The target is a bacterial thioredoxin family protein.

Target sequence: MKIQILGTGCLKCQKLAEAADTAAKELQLDYELEKITDINQIVALGAMLTPALAVDGEIKVMGKVPAVDELKSILQQ

Starting minibinder sequence: SRRERERRIREAINGTRRAAEVLRRQGDPEYREEIRVLEELIRLLDEEGDPEGAKRYAERMKEEPFGHIQLPLELVIQVVSQ

Here is the predicted structure of the unmutated complex.
């Protein structure tokens, strides 16, 4: 699975990336984590706020940094 | 065209409202100023009918270190500049 962190490199963008990485590792997923910072790409994926998280191109989180346990639930959908 | 520009402005208003609602529901005081900026964009575009004023405001606000709302700011600038 591809986990995409959408954001312009802010502190909360890094926190979301860290939490998502932790959640995916605890689930023992086979994943690739990608950071997307280009505004045109972010808007094309459908995000209007940063940070955002997408899984295989589908937005799952926007404008917040969920706890690791919430991210685990999101990643198992 | 003027009709397409008006449509894109309506889309920008709707997207900005959604962004403000998302931040508002989180209830975090950290977002208070960002929500005010989004609400001012909506007021200028929708209530005042002043897209050029909204563009100038968005250009000023892009210089601030707002962490969540750079997309709405850039979108308003792009749509109004067409």
């Amino acid at each position: 699975m591809k986990i995409q962190i959408l954001g312009t490199g802010c502190l909360k963008c890094q926190k979301l990336a860290e939490a998502a990485d932790t959640a995916a590792k605890e689930l023992q997923l086979d994943y690739e984590l990608e950071k997307i910072t280009d505004i045109n790409q972010i808007v094309a994926l459908g995000a209007m706020l940063t940070p955002a998280l997408a899984v295989d191109g589908e937005i799952k989180v926007m404008g917040k940094v969920p706890a690791v346990d919430e991210l685990k639930s999101i990643l198992q959908q | 065209s003027r009709r397409e520009r008006e449509r894109r402005i309506r889309e920008a208003i709707n997207g900005t409202r959604r962004a403000a609602e998302v931040l508002r529901r989180q209830g975090d005081p950290e977002y208070r100023e960002e929500i005010r900026v989004l609400e001012e964009l909506i007021r200028l575009l929708d209530e005042e009918g002043d897209p050029e004023g909204a563009k100038r405001y968005a250009e000023r606000m892009k210089e601030e270190p707002f962490g969540h709302i750079q997309l709405p700011l850039e979108l308003v600038i792009q749509v109004v500049s067409q």

Every structure and binding outcome here comes from computation, and none has been measured.

Problem: The starting binder is the first template. What follows from swapping Arg18 to Ala and Ala19 to Leu in its helix 1?

Solution: Predicted affinity is lower, so the template stays. The swaps remove a positive charge and enlarge a nonpolar side chain, but neither binder is placed reliably on the target, so contacts cannot explain the loss.

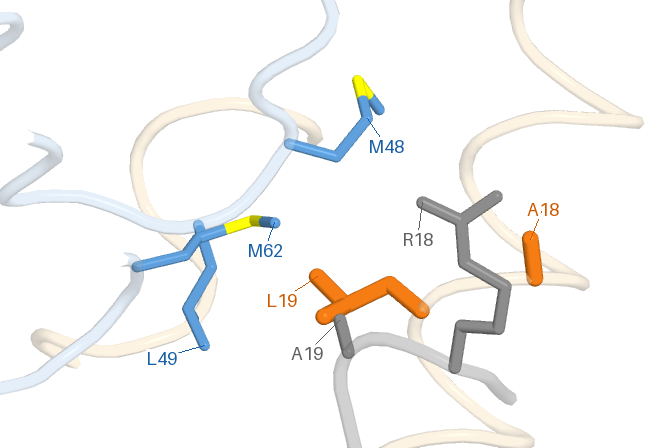
Arg18 to Ala and Ala19 to Leu, with old side chains gray, new ones orange, and target Met48, Leu49 and Met62 blue. The close-ups each come from a single predicted structure, whose polar contacts are dashed; some don't hold up in repeat predictions, and the text doesn't count them.

Problem: How does the binder fare with Ala19 to Tyr in helix 1 and Pro72 to Ala in helix 4?

Solution: It is predicted to bind more weakly, and both swaps are dropped. Its placement remains uncertain, leaving the cause open.

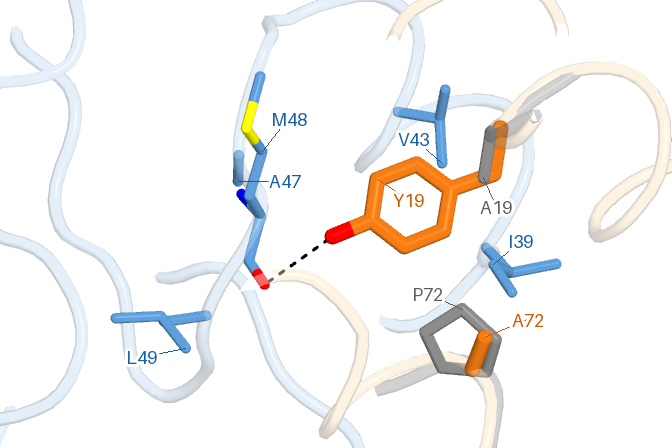
Ala19 to Tyr and Pro72 to Ala near target Ile39, Val43, Met48 and Leu49, with the old binder overlaid on the new pose.

Problem: What does His68 to Ala, in a binder loop, do alone?

Solution: Predicted affinity is about the same, and the template stays. Ala68 forms a backbone-to-backbone hydrogen bond with target Thr50, but that bond alone appears insufficient for a gain.

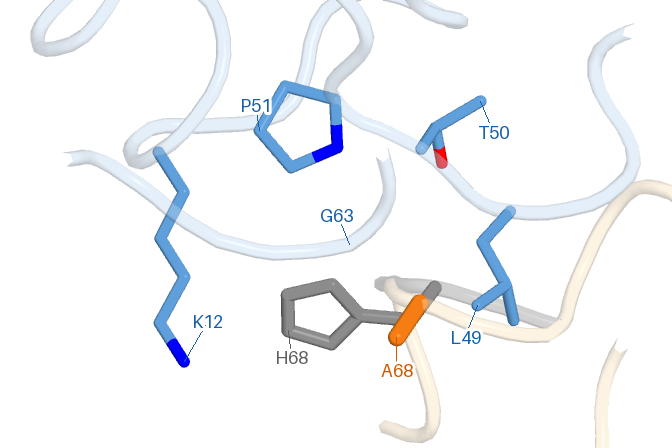
His68 to Ala beside target Lys12, Thr50, Pro51 and Gly63.

Problem: What happens with Ala19 to Lys in the binder's helix 1 and Gly67 to Ala in its loop?

Solution: The pair is predicted to impair binding and is set aside. Lysine adds charge and alanine restricts the backbone, but without a dependable bound structure neither can be blamed.

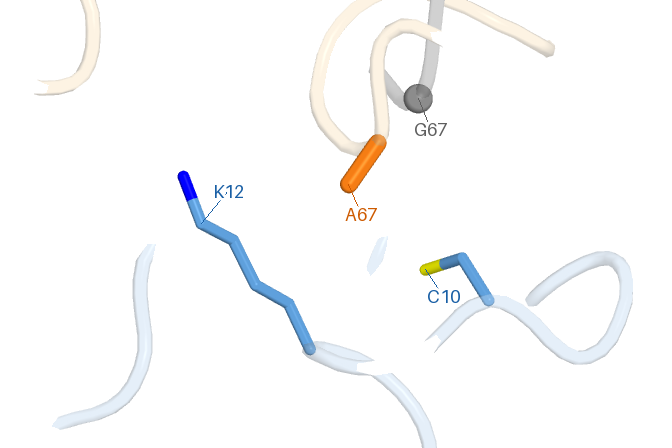
Gly67 to Ala beside target Cys10 and Lys12.

Problem: This design swaps Glu30 to Gln in helix 2 and Leu71 to Phe in helix 4. How does it compare?

Solution: The swaps are expected to reduce affinity, so neither is kept. One removes a charge and the other adds an aromatic ring, but there are no trustworthy contacts to interpret.

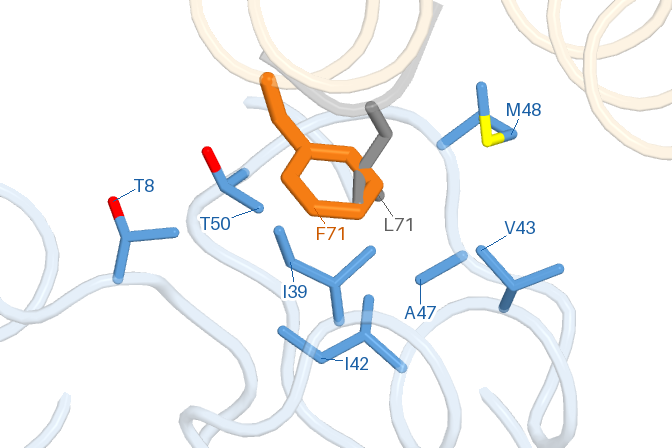
Leu71 to Phe among target Ile39, Ile42, Val43 and Met48.

Problem: What comes of Val22 to Tyr and Leu23 to Met, neighbours in the binder's helix 1?

Solution: Predicted binding is essentially unchanged, and the template stays. Both new side chains rest against target Leu49, while Tyr22 also meets target Met62 and hydrogen-bonds to its backbone. These plausible contacts do not explain the lack of a gain.

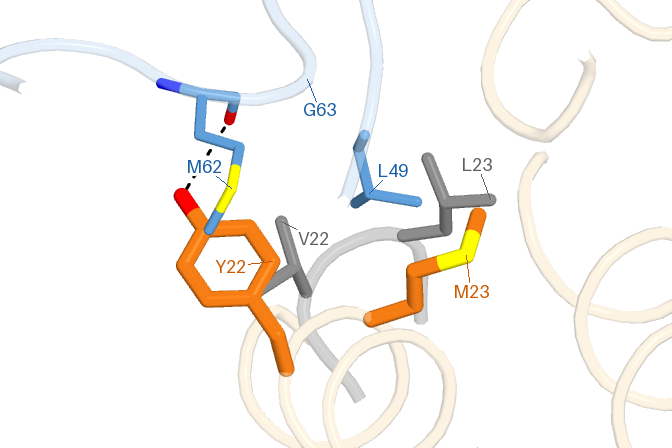
Val22 to Tyr and Leu23 to Met beside target Leu49, Met62 and Gly63.

Problem: How do the binder loop swaps Asp28 to Tyr and His68 to Asn fare?

Solution: Predicted affinity hardly moves, and neither is adopted. Like the template, this design has no well-defined position on the target.

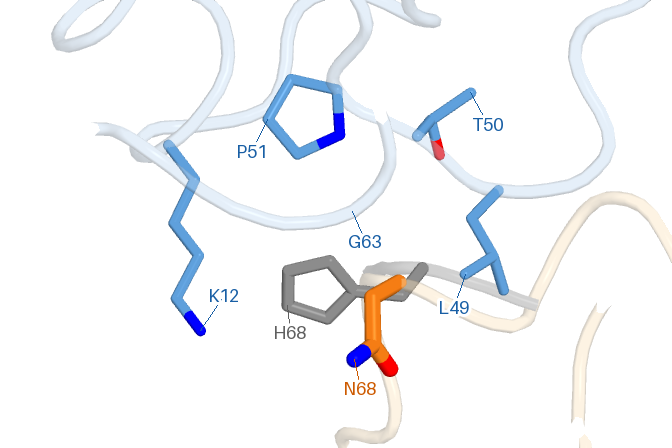
His68 to Asn beside target Lys12, Thr50, Pro51 and Gly63.

Problem: What about Gln26 to Tyr in the binder's helix 1, with His68 to Tyr in its loop?

Solution: The modelled interface improves greatly, and this design becomes the template. The previously uncertain placement is now defined. Tyr26 hydrogen-bonds to the backbone of target Met62 and lies against target Lys64. Tyr68 nestles among target Lys12, Pro51, Gly63 and Lys64, and its backbone hydrogen-bonds to that of target Thr50. Aromatic rings probably suit this surface of proline, glycine and lysine hydrocarbon stems, though the gain cannot be divided between the swaps.

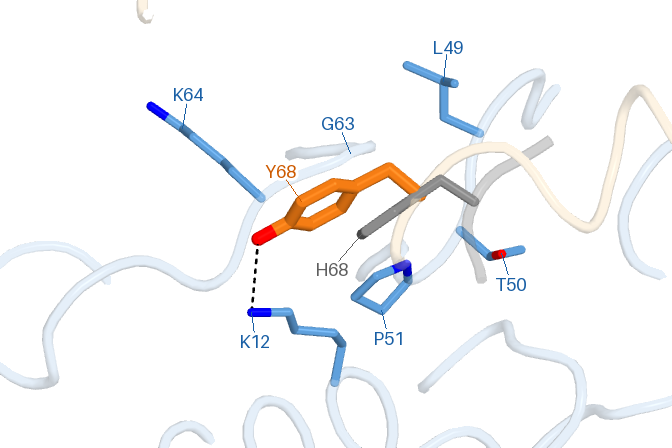
His68 to Tyr among target Lys12, Thr50, Pro51, Gly63 and Lys64.

Problem: How does this template respond to Ile69 to Glu in the loop and Leu71 to Gln in helix 4?

Solution: Predicted affinity is far lower, and the swaps are discarded. In the template, Ile69 only grazes target Leu49, whereas Leu71 sits among target Ile39, Ile42, Ala47, Met48, Leu49 and Thr50. The new design loses its defined placement. Polar glutamine probably suits that largely nonpolar patch poorly, although the added charge may contribute.

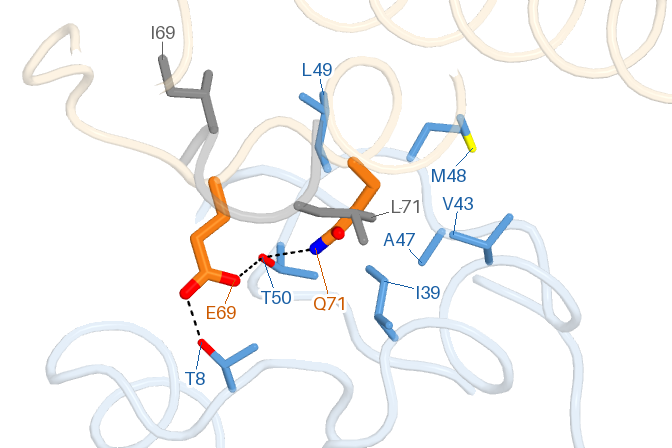
Ile69 to Glu and Leu71 to Gln near target Ile39, Met48, Leu49 and Thr50.

Problem: What results from Leu23 to Glu in the binder's helix 1 and Ile69 to Lys in its loop?

Solution: The modelled interface deteriorates sharply, so the template stays. Both original side chains touch target Leu49, Ile69 only lightly, and the new design cannot be positioned reliably. A likely reason is the cost of drawing charged groups out of water beside a leucine.

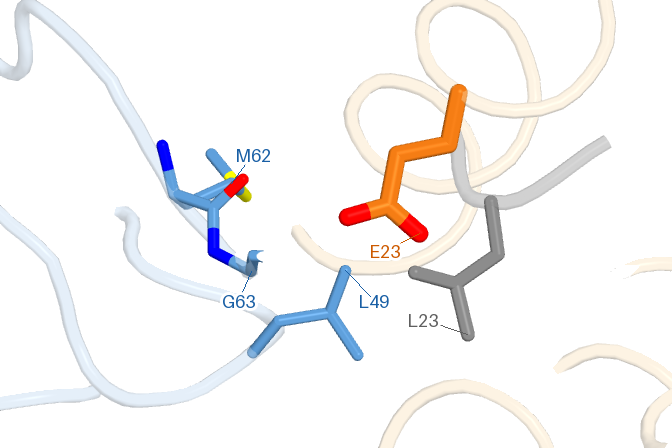
Leu23 to Glu near target Leu49, Met62 and Gly63, with the variant overlaid on the template's pose.

Problem: Suppose the binder takes Arg18 to Val in helix 1 and Leu71 to His in helix 4. What changes?

Solution: It is predicted to bind much more weakly and is not kept. Arg18 lies against target Met48 in the template, and Leu71 occupies the nonpolar patch. After the swaps, no clear binding mode remains. Valine may lack reach, and histidine may be too polar or too rigid.

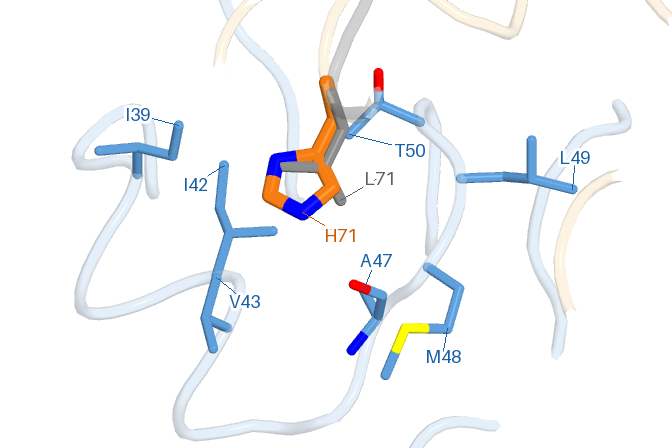
Leu71 to His among target Ile39, Ile42, Val43 and Met48.

Problem: What is the effect of Gly15 to Leu alone, in the binder's helix 1?

Solution: Predicted affinity is higher, making this the new template. Gly15 scarcely reaches target Met48, whereas Leu15 presses against both Met48 and target Val43. Elsewhere, binder Leu71 gains contact with Val43, and binder Gln78 hydrogen-bonds to target Asn40. Leucine probably fills space over the nonpolar patch, and may also steady the helix.

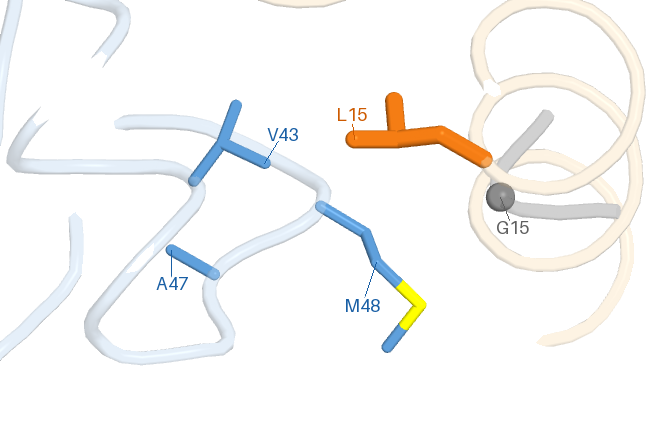
Gly15 to Leu beside target Val43, Ala47 and Met48.

Problem: How do Tyr68 to Phe in the binder's loop and Glu74 to Ala in helix 4 compare?

Solution: Expected affinity stays about level, and the template is retained. Phe68 preserves the tyrosine's contacts, including the backbone bond to target Thr50, which suggests the hydroxyl is dispensable. Ala74 touches target Ile39, as Glu74 does.

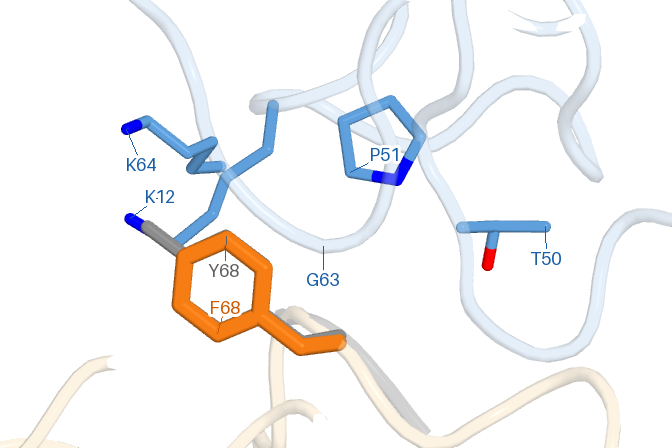
Tyr68 to Phe among target Lys12, Thr50, Pro51, Gly63 and Lys64.

Problem: What does Tyr68 to Ala do at the same loop position?

Solution: This swap is predicted to impair binding severely, so Tyr68 stays. Alanine keeps the backbone bond to target Thr50 but gives up the packing against target Lys12, Pro51, Gly63 and Lys64. The bond from binder Gln78 to target Asn40 also disappears. Taken with the phenylalanine result, this points to the ring as the important feature.

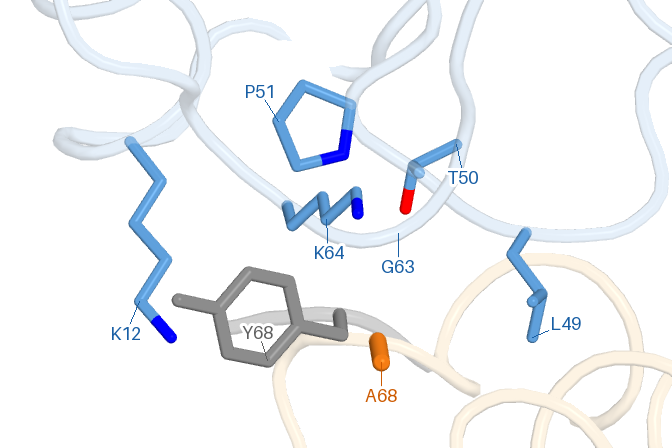
Tyr68 to Ala among target Lys12, Thr50, Pro51, Gly63 and Lys64.

Problem: This design swaps Asn14 to Asp in helix 1 and Glu74 to Leu in helix 4. How does it fare?

Solution: It is predicted to bind more tightly, and both swaps enter the template. Binder position 14 makes no lasting target contact before or after. Leu74 keeps the glutamate's contact with target Ile39 and adds target Thr8. Broader nonpolar packing is a plausible reason, consistent with the lack of gain in the Ala74 design, but neither swap is tested alone.

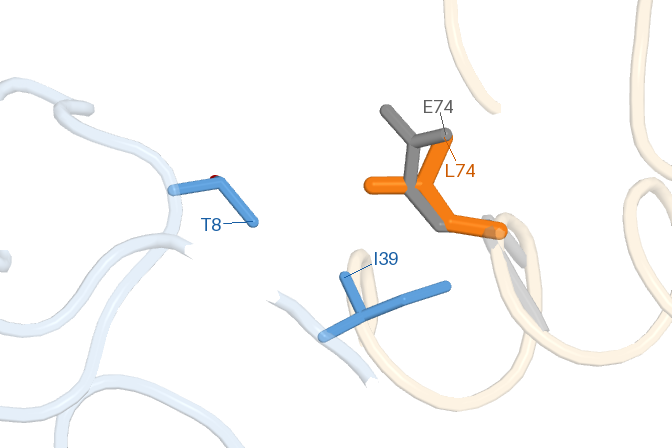
Glu74 to Leu beside target Thr8 and Ile39.

Problem: What follows from Tyr68 to Lys in the binder's loop?

Solution: The swap is expected to reduce affinity greatly and is dropped. The backbone bond to target Thr50 survives, but the ring's packing is gone, and a positive charge now sits near target Lys12, probably repelling it. Binder Tyr31 loses its hydrogen bond to the backbone of target Gly63, and binder Leu71 loses contact with Thr50. A new hydrogen bond from the backbone of binder Gly67 to Thr50 does not appear to compensate.

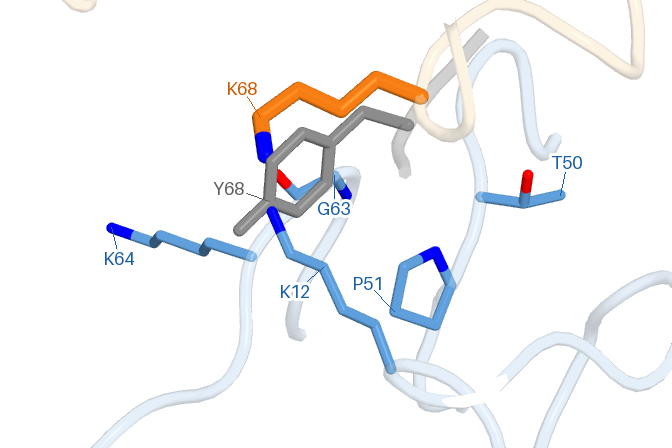
Tyr68 to Lys among target Lys12, Thr50, Pro51, Gly63 and Lys64.

Problem: How does the binder respond to Arg18 to Ile in helix 1 and Leu71 to Lys in helix 4?

Solution: Predicted affinity is much lower, and the template stays. There, Arg18 meets target Met48, and Leu71 contacts target Ile39, Ile42, Val43, Ala47, Met48 and Thr50. The new design has no reliable placement. Burying lysine's charge in that patch is probably costly, although losing Arg18 may matter too.

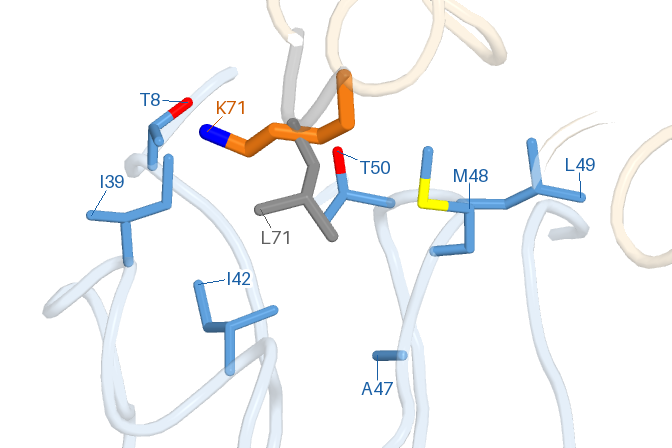
Leu71 to Lys among target Ile39, Ile42, Ala47 and Met48.

The best design overall carries Asn14 to Asp, Gly15 to Leu, Gln26 to Tyr, His68 to Tyr and Glu74 to Leu. Its interface is modelled with confidence, and its predicted affinity is far higher than the starting binder's.

Final sequence: SRRERERRIREAIDLTRRAAEVLRRYGDPEYREEIRVLEELIRLLDEEGDPEGAKRYAERMKEEPFGYIQLPLLLVIQVVSQ

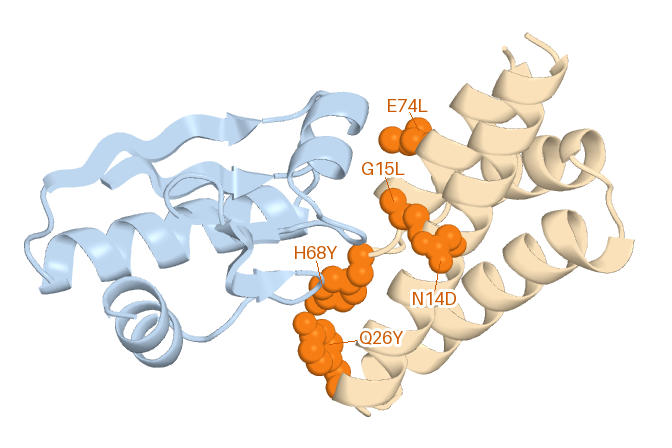
The final complex, with the target pale blue, the binder pale orange, and side chains that differ from the start as orange spheres.

The predictions favor an aromatic ring at binder position 68, either Tyr or apparently Phe, set among target Lys12, Pro51, Gly63 and Lys64, with its backbone bonded to target Thr50. Nearby, binder Tyr26 and Tyr31 hydrogen-bond to the target backbone at Met62 and Gly63, respectively.

They also favor nonpolar coverage of the target patch around Ile39, Val43 and Met48, supplied by binder leucines at 15, 71 and 74. Binder Ala19, Val22 and Leu23 cover target Leu49, binder Arg18 leans on target Met48, and binder Gln78 bonds to target Asn40.

The clearest things to avoid are a small or positively charged side chain at binder position 68. Polar or charged replacements at binder positions 23, 69 and 71 also look unfavorable, though that evidence comes only from paired swaps.